# Mutations in a nanobody modelled against a RelE/ParE family toxin

The target is a type II toxin-antitoxin system RelE/ParE family toxin from Gammaproteobacteria.

Target sequence: MAFTLSQQAEQDLIDIFITGAKQFGIAQAKRYHLQFKNTFEFLAAHPQAAPLRTEIEPPVRIHPTGSHLVIYQQMVDSSIFIIRICHSHEDWLSKGF

Starting nanobody, numbered sequentially along the chain: QVQLVESGGGLVQAGGSLRLSCAVSGRTSGNFVIGWFRQAPGKEREFVAGISWYGDTTYVADSAKGRFTISRDNAKNSVYLQMDSLKPEDTALYYCAAFVLSYDGGIRELTWEFYWGQGTQVTVSS

In silico complex, binder last:
Amino acid sequence: MAFTLSQQAEQDLIDIFITGAKQFGIAQAKRYHLQFKNTFEFLAAHPQAAPLRTEIEPPVRIHPTGSHLVIYQQMVDSSIFIIRICHSHEDWLSKGF
Amino acid sequence: QVQLVESGGGLVQAGGSLRLSCAVSGRTSGNFVIGWFRQAPGKEREFVAGISWYGDTTYVADSAKGRFTISRDNAKNSVYLQMDSLKPEDTALYYCAAFVLSYDGGIRELTWEFYWGQGTQVTVSS
Repeated sequence: MAFTLSQQAEQDLIDIFITGAKQFGIAQAKRYHLQFKNTFEFLAAHPQAAPLRTEIEPPVRIHPTGSHLVIYQQMVDSSIFIIRICHSHEDWLSKGF
Repeated sequence: QVQLVESGGGLVQAGGSLRLSCAVSGRTSGNFVIGWFRQAPGKEREFVAGISWYGDTTYVADSAKGRFTISRDNAKNSVYLQMDSLKPEDTALYYCAAFVLSYDGGIRELTWEFYWGQGTQVTVSS
């Protein structure tokens, strides 16, 4: 199974890496970003691991990684599409996608 | 892939200024950040400043805030670090760096790549 990142999700990963490198150094930032890669591979293998949140428009699935939430959908071809990666303390719901 | 060549280092007195340049060549498409890291003797390499290649987002370490400014010149494929109000503790080897998000092998393989220049020495005397 495959995964694809939105343009904004790719930017989210870059922002997370730079913030981590700034605050904790390169080694820690790299370790944290391996967690995201592992999460994306896991979700690609198990697209319905997180419940579908139908109260959100459009409906999405949300899976935690570290201090962040991976927001994704399962596509018609059973691949997953990573929409955003948001900090868990961020009010991402009110911002929309 | 991406090649980075630094210039502009040197010896300055405390309170002085330097402008570092990083010439970027090779593949410049995709999502990546170009920035500066530094390494003083006996210390780990630390982040100084960075800028999105296709956006206007800049990042500056707390130790450099208000003193260092990062900028980009698209026409020259170059990134600059303007360093003002230099202190002896800024003495270090400064590296231009790029990190790139790549989908090598298609969308099934997410790879982070890190590219480094050779470094340029900055020495700040008291």

All structures and changes in binding described here are computed predictions, not measurements.

## Y59->F

The starting nanobody is the first template. Its CDR2 residue Y59 hydrogen-bonds to target D15 and packs against target I18. The Y59->F mutant's affinity is estimated to be lower than the template's. No reliable pose emerges, but phenylalanine lacks only the hydroxyl, suggesting that the bond to D15 matters.

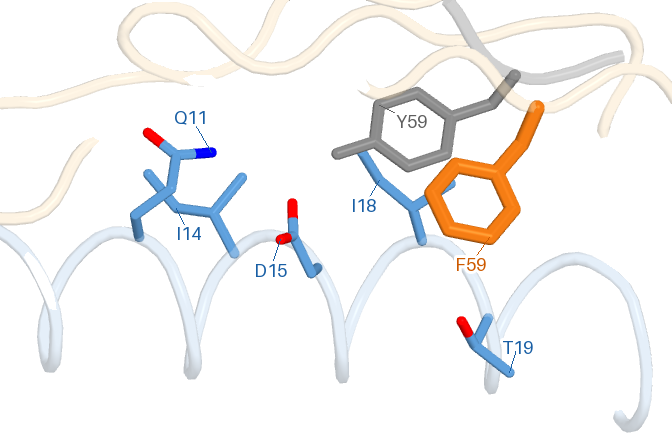
Y59->F near target D15 and I18, with the old side chain gray, the new one orange and target residues blue. Each close-up shows one of several predicted models, with close polar atoms joined by dashes; the discussion ignores those that don't recur across predictions.

## Y59->F + F114->N

The same mutation is paired with one at CDR3 residue F114, which rests against target F17. The pair is predicted to produce much weaker binding. The pose is uncertain, but the drop exceeds that of Y59->F alone, probably because asparagine cannot replace the aromatic packing on F17.

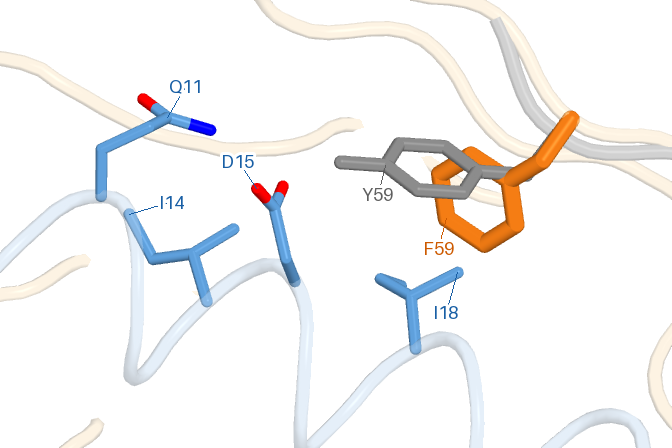
Y59->F near target D15 and I18, with the mutant superposed on the template's pose.

## Y103->W + W112->N

In CDR3, Y103 touches target L5 and E10 and hydrogen-bonds to the latter, while W112 lies against target L13 and H33. According to the structural model, these mutations decrease binding. Without a dependable pose, neither the bulkier ring at 103 nor the small amide at 112 can be singled out.

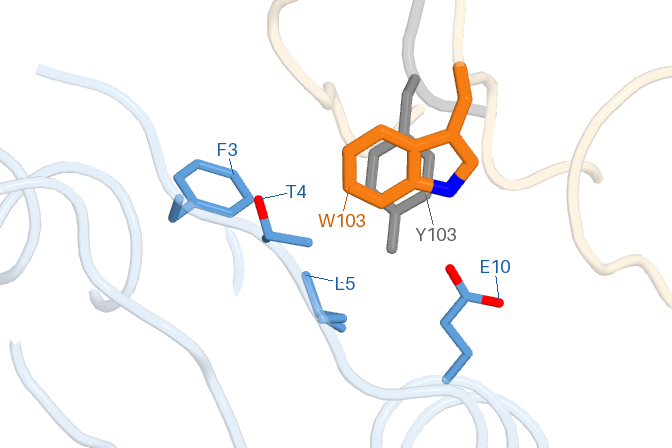
Y103->W beside target F3, T4, L5 and E10.

## Y103->H + I107->T + R108->G + W112->F

Besides Y103 and W112, this mutant replaces CDR3 residues I107, which touches target A2, and R108, which grazes target F3. Its estimated affinity is close to the template's, and the template is kept. H103 packs along target F3, T4 and L5 and hydrogen-bonds to the F3 backbone. F112 retains target L13 and H33, T107 has no stable contact, and G108 only brushes F3. The new contacts may offset those lost.

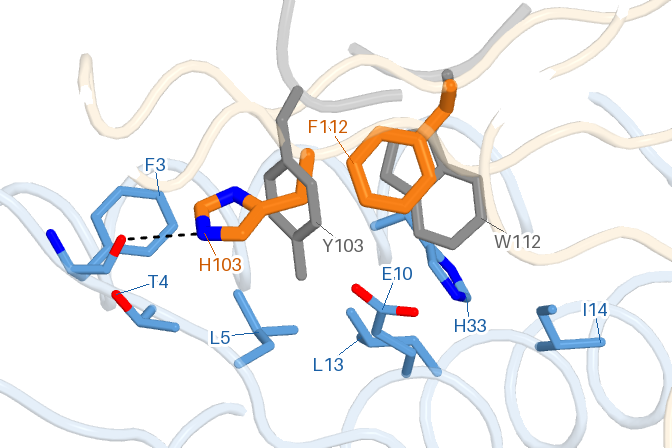
Y103->H and W112->F with target F3, L5, L13 and H33.

## L110->Q

CDR3 residue L110 packs against target F3, K37 and F40, and its backbone hydrogen-bonds to K37. Glutamine here yields weaker predicted binding. The model settles on no clear pose, though a polar amide plausibly suits the target's phenylalanines less well than leucine does.

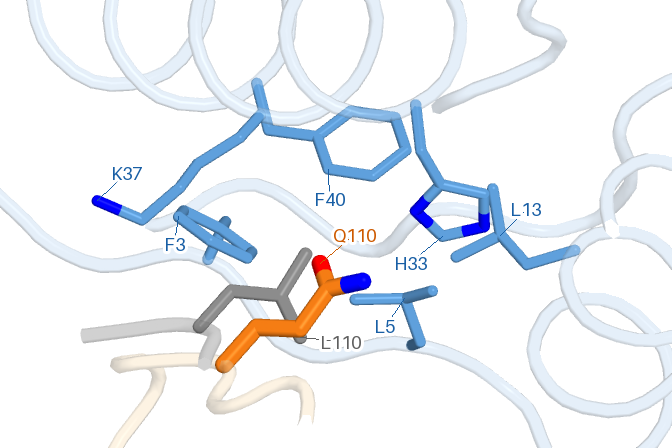
L110->Q among target F3, L5, K37 and F40.

## V33->I + L110->E

V33 in CDR1 contacts target I14 and I18, and L110 occupies the site beside target F3 and F40. In the model, this pair reduces binding, and the pose is unresolved. Burying a carboxylate may cost more than the nearby target K37 can repay, although the larger side chain at 33 could also contribute.

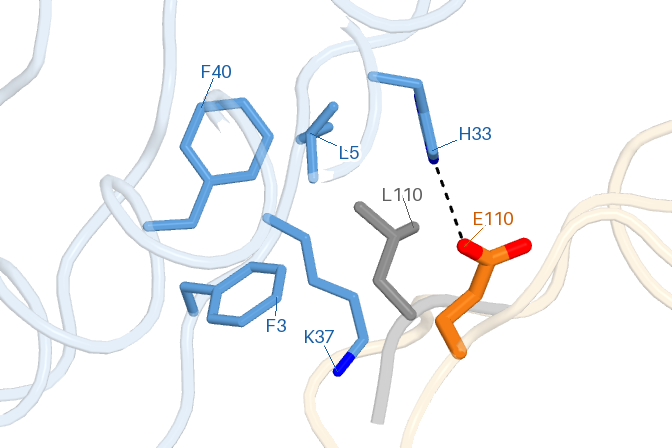
L110->E near target F3, K37 and F40.

## N31->M + F99->L + I107->T + L110->T

CDR1 residue N31 hydrogen-bonds to target E10 and touches target I14, while F99 in CDR3 packs on target I14 and F17. I107 and L110 meet the target at A2 and around F40, respectively. The mutant's affinity is estimated to be far below the template's. With four contacting residues changed and no trustworthy pose, the cause cannot be assigned.

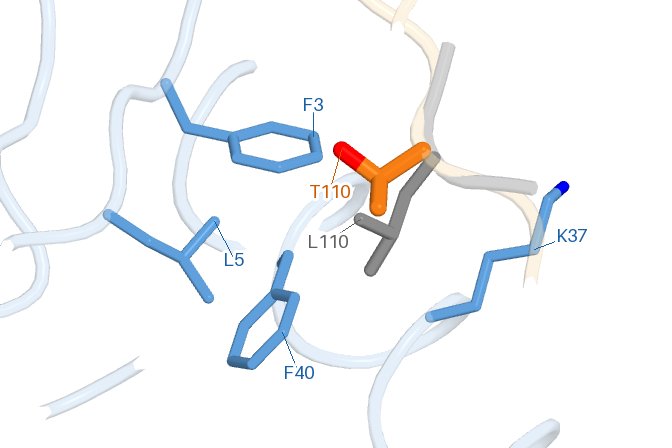
L110->T near target F3, L5, K37 and F40.

## F99->D + R108->Y

F99 covers target I14 and F17, whereas R108 scarcely reaches target F3. The computed result is much weaker binding. No pose is secure, but a charge placed against a nonpolar helix face seems a likelier cause than the peripheral tyrosine.

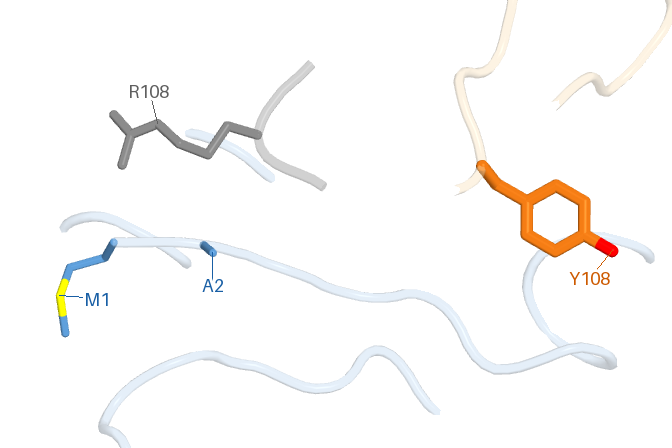
R108->Y near target M1 and A2, with the mutant overlaid on the template's pose.

## I107->F + W112->Q

I107 contacts target A2, and W112 contacts target L13 and H33. The model indicates that these mutations decrease binding, and it gives no firm pose. Glutamine may forfeit the ring's packing, but its effect cannot be separated from that of the added bulk at 107.

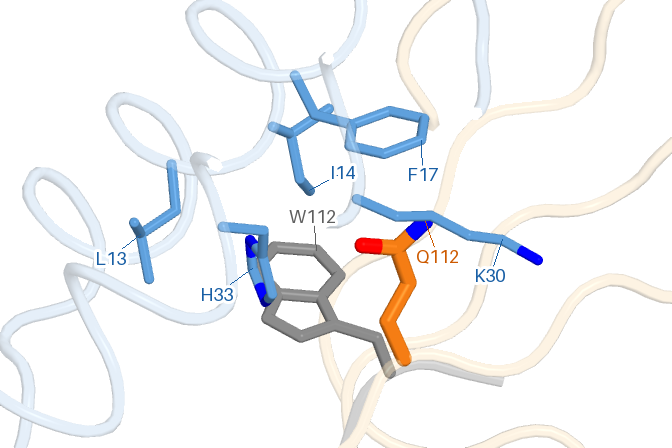
W112->Q near target L13, I14, F17 and H33.

## Y103->S + F114->W

Y103 sits against target L5 and E10, and F114 against target F17. This mutant's affinity is estimated to be lower than the template's. Its pose is doubtful. Serine may be too short to keep the tyrosine's contacts, or tryptophan may crowd the site at F17.

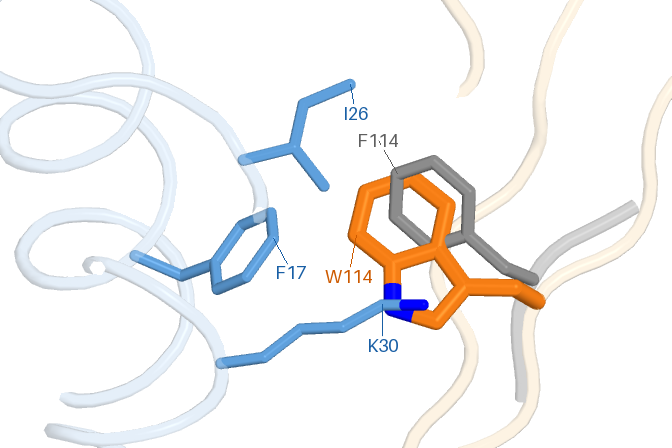
F114->W beside target F17, I26 and K30.

## F99->Q

Here F99, the partner of target I14 and F17, changes alone. Glutamine is predicted to produce much weaker binding. Although no convincing pose results, the loss belongs to this position and suggests that this part of the target helix needs a nonpolar partner.

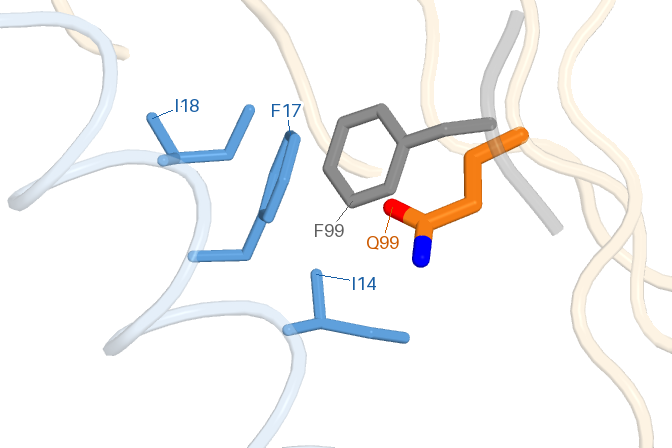
F99->Q near target I14, F17 and I18, with the mutant superposed on the template's pose.

## Y103->R + W112->E

Charged residues replace Y103, next to target L5 and E10, and W112, next to target L13 and H33. According to the model, binding is essentially unaffected, so the template stays. R103 forms a salt bridge with E10 and a hydrogen bond to the L5 backbone. E112 keeps H33 and pairs with target K37, while binder F99 and L101 gain contacts with target H33 and I14, respectively. Complementary charges appear to compensate for the lost aromatic packing.

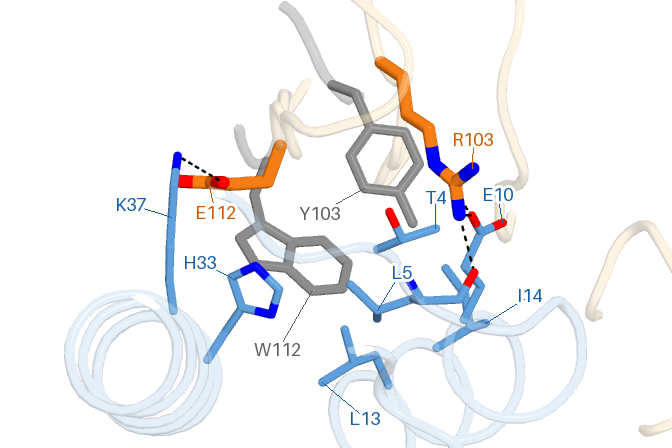
Y103->R and W112->E with target L5, E10, H33 and K37.

## V33->I + Y59->F + F99->I + R108->E

V33, Y59 and F99 together cover target I14, D15, F17 and I18, and R108 lies at the margin near target F3. The mutant's estimated affinity is far lower than the template's, with no reliable pose. Y59->F is unfavorable by itself, but the shares of the other mutations are unknown.

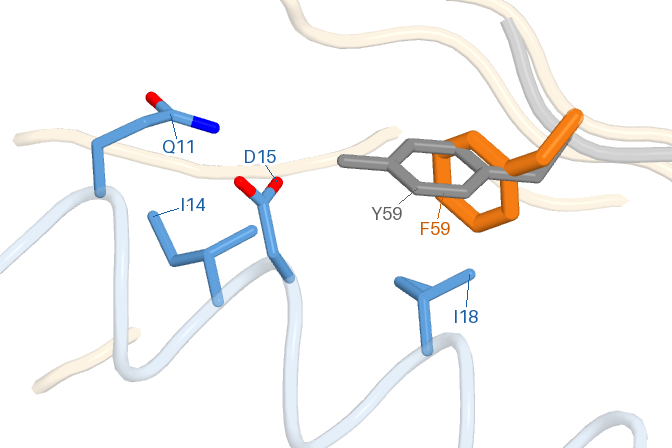
Y59->F near target D15 and I18, with the mutant overlaid on the template's pose.

## F99->V

Valine replaces the F99 ring that packs on target I14 and F17. What this produces is tighter predicted binding, and the mutant becomes the template. V99 contacts target F17 and I18, and binder W112 now reaches I14. Binder L110 gains packing on target H33, and its backbone hydrogen bond moves there from target K37, while binder N31 loses its packing on target E10. A smaller side chain that remains nonpolar may let CDR3 settle more closely against the target.

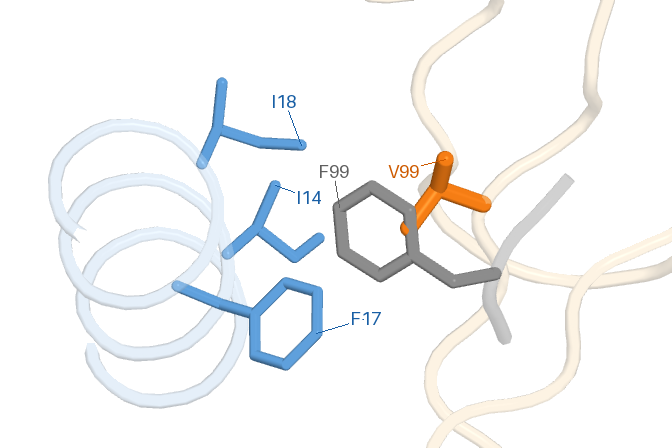
F99->V against target I14, F17 and I18.

## Y103->F + W112->F

In the new template, Y103 packs on target L5 and E10. W112 packs on target L13, I14, F17 and H33, and hydrogen-bonds to H33. According to the model, the two mutations greatly increase binding, and both are carried forward. F103 shifts to target F3, and F112 keeps the tryptophan's packing partners without its hydrogen bond. The smaller ring may fit this largely nonpolar site better, but neither mutation is isolated, and W112->F brought no net gain in the earlier four-mutation combination.

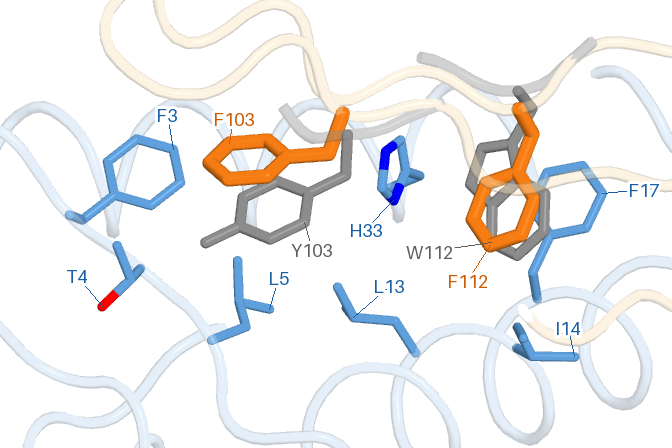
W112->F and Y103->F with target F3, L13, I14, F17 and H33.

## F112->P

F112 spans target L13, I14, F17 and H33. The F112->P mutant's affinity is estimated to be far below the template's. Proline retains only F17 and H33, and binder L110 loses its packing on H33. Proline probably fills too little of the site and may also distort the loop.

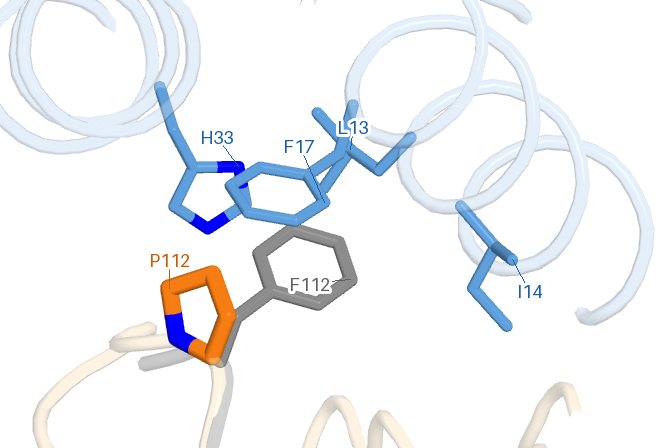
F112->P among target L13, I14, F17 and H33.

## S29->F + N31->R

In CDR1, S29 has no persistent contact with the target, and N31 now hydrogen-bonds to target Q11. The pair yields weaker computed binding. F29 also lacks a stable contact, while R31 rests on target I14 without the bond to Q11. That lost bond may explain the decline, though an effect of F29 is not excluded.

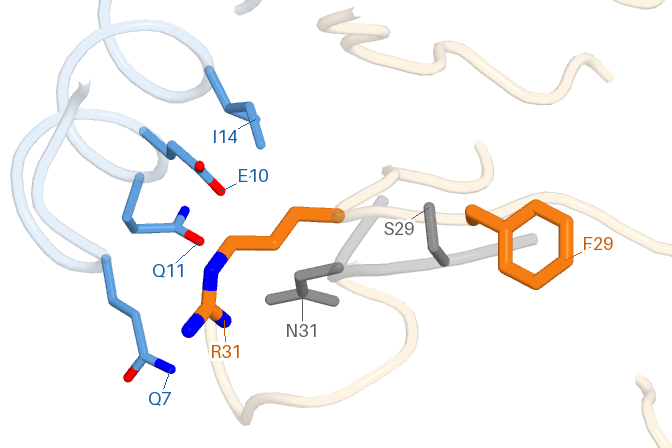
N31->R and S29->F near target E10, Q11 and I14.

## L110->N

L110 packs against target L5, H33 and F40 in this template, with a backbone hydrogen bond to H33. In the model, asparagine sharply decreases binding. N110 merely grazes target K37. As with the other polar replacements here, the likely cost is the loss of leucine's hydrophobic packing.

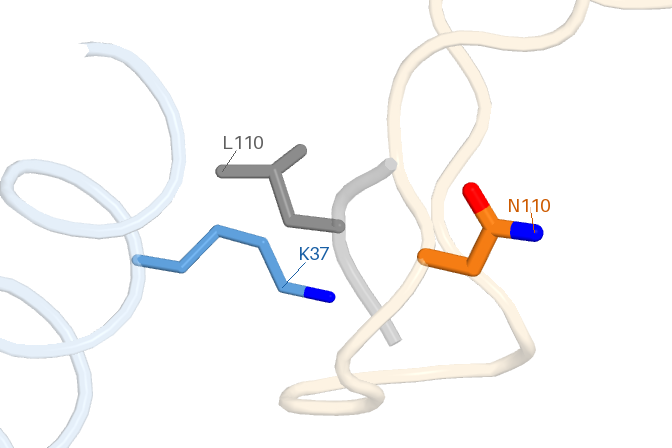
L110->N near target K37, with the template superposed on the mutant's pose.

## V99->I + F103->Y + G105->A + R108->G

V99 contacts target F17 and I18, F103 contacts target F3, and G105 has no steady partner. R108 touches target M1 and hydrogen-bonds to its backbone. The mutant's affinity is estimated to be higher than the template's, and all four mutations are kept.

I99 retains F17 and I18. Y103 packs on target T4, L5 and E10 and hydrogen-bonds to the L5 backbone, and binder L110 gains target L13. A105 and G108 touch the target only lightly. The added contacts may outweigh the loss of M1, but no single mutation can be credited. The result also suggests that isoleucine at 99 is tolerated, despite its presence in an earlier unfavorable combination.

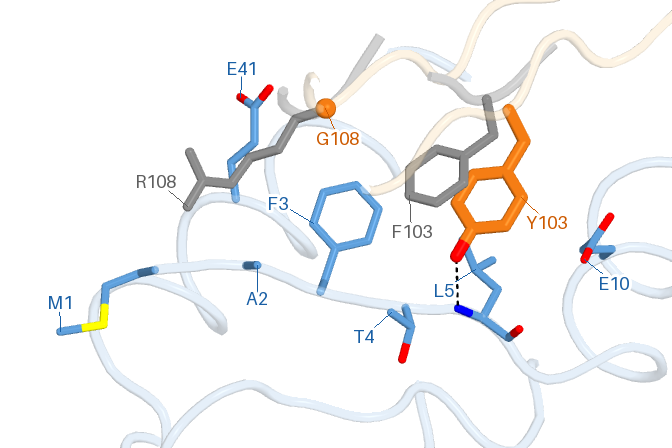
F103->Y and R108->G with target M1, F3, T4, L5 and E10.

## The final design and what the target favors

This last mutant is the best design overall, with a confidently modelled interface and much stronger predicted binding than the starting nanobody. It differs from the start by F99->I + G105->A + R108->G + W112->F.

Final sequence: QVQLVESGGGLVQAGGSLRLSCAVSGRTSGNFVIGWFRQAPGKEREFVAGISWYGDTTYVADSAKGRFTISRDNAKNSVYLQMDSLKPEDTALYYCAAIVLSYDAGIGELTFEFYWGQGTQVTVSS

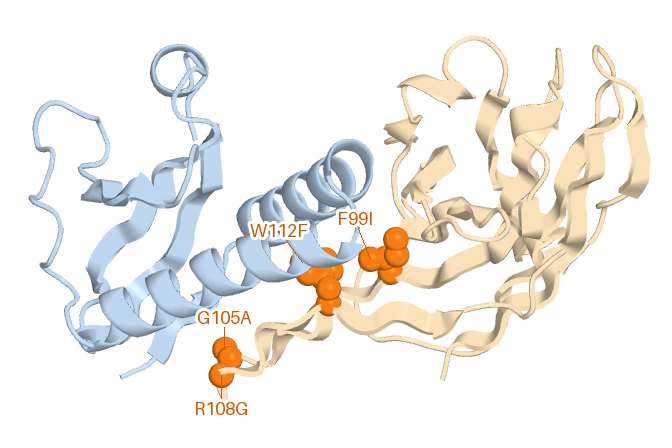
The final complex, with the target pale blue, the binder pale orange and side chains that differ from the start as orange spheres.

The predictions favor a mostly hydrophobic CDR3 laid across the target's helices and N-terminal strand. Binder position 99 is best served by a compact, branched nonpolar residue, valine or isoleucine, against target F17 and I18. Position 110 favors leucine among target F3, L5, L13 and F40. The best designs have phenylalanine at 112, covering target L13, I14, F17 and H33, and retain F114 beside F17. Binder V33, F47 and L101 extend this packing, and framework residues F37 and W116 meet target I26.

Polar contacts border this surface. The predictions support keeping binder Y59 for its bond to target D15 and, less certainly, binder N31 for its bond to target Q11. Position 103 is more permissive, accepting tyrosine, phenylalanine, histidine or arginine in suitable combinations, and binder R108 appears dispensable. The changes to avoid are polar or charged residues at 99 and 110, proline at 112, asparagine at 114 and removal of the Y59 hydroxyl. Charges at 103 and 112 are tolerated together when they pair with target E10 and K37, but they bring no predicted gain.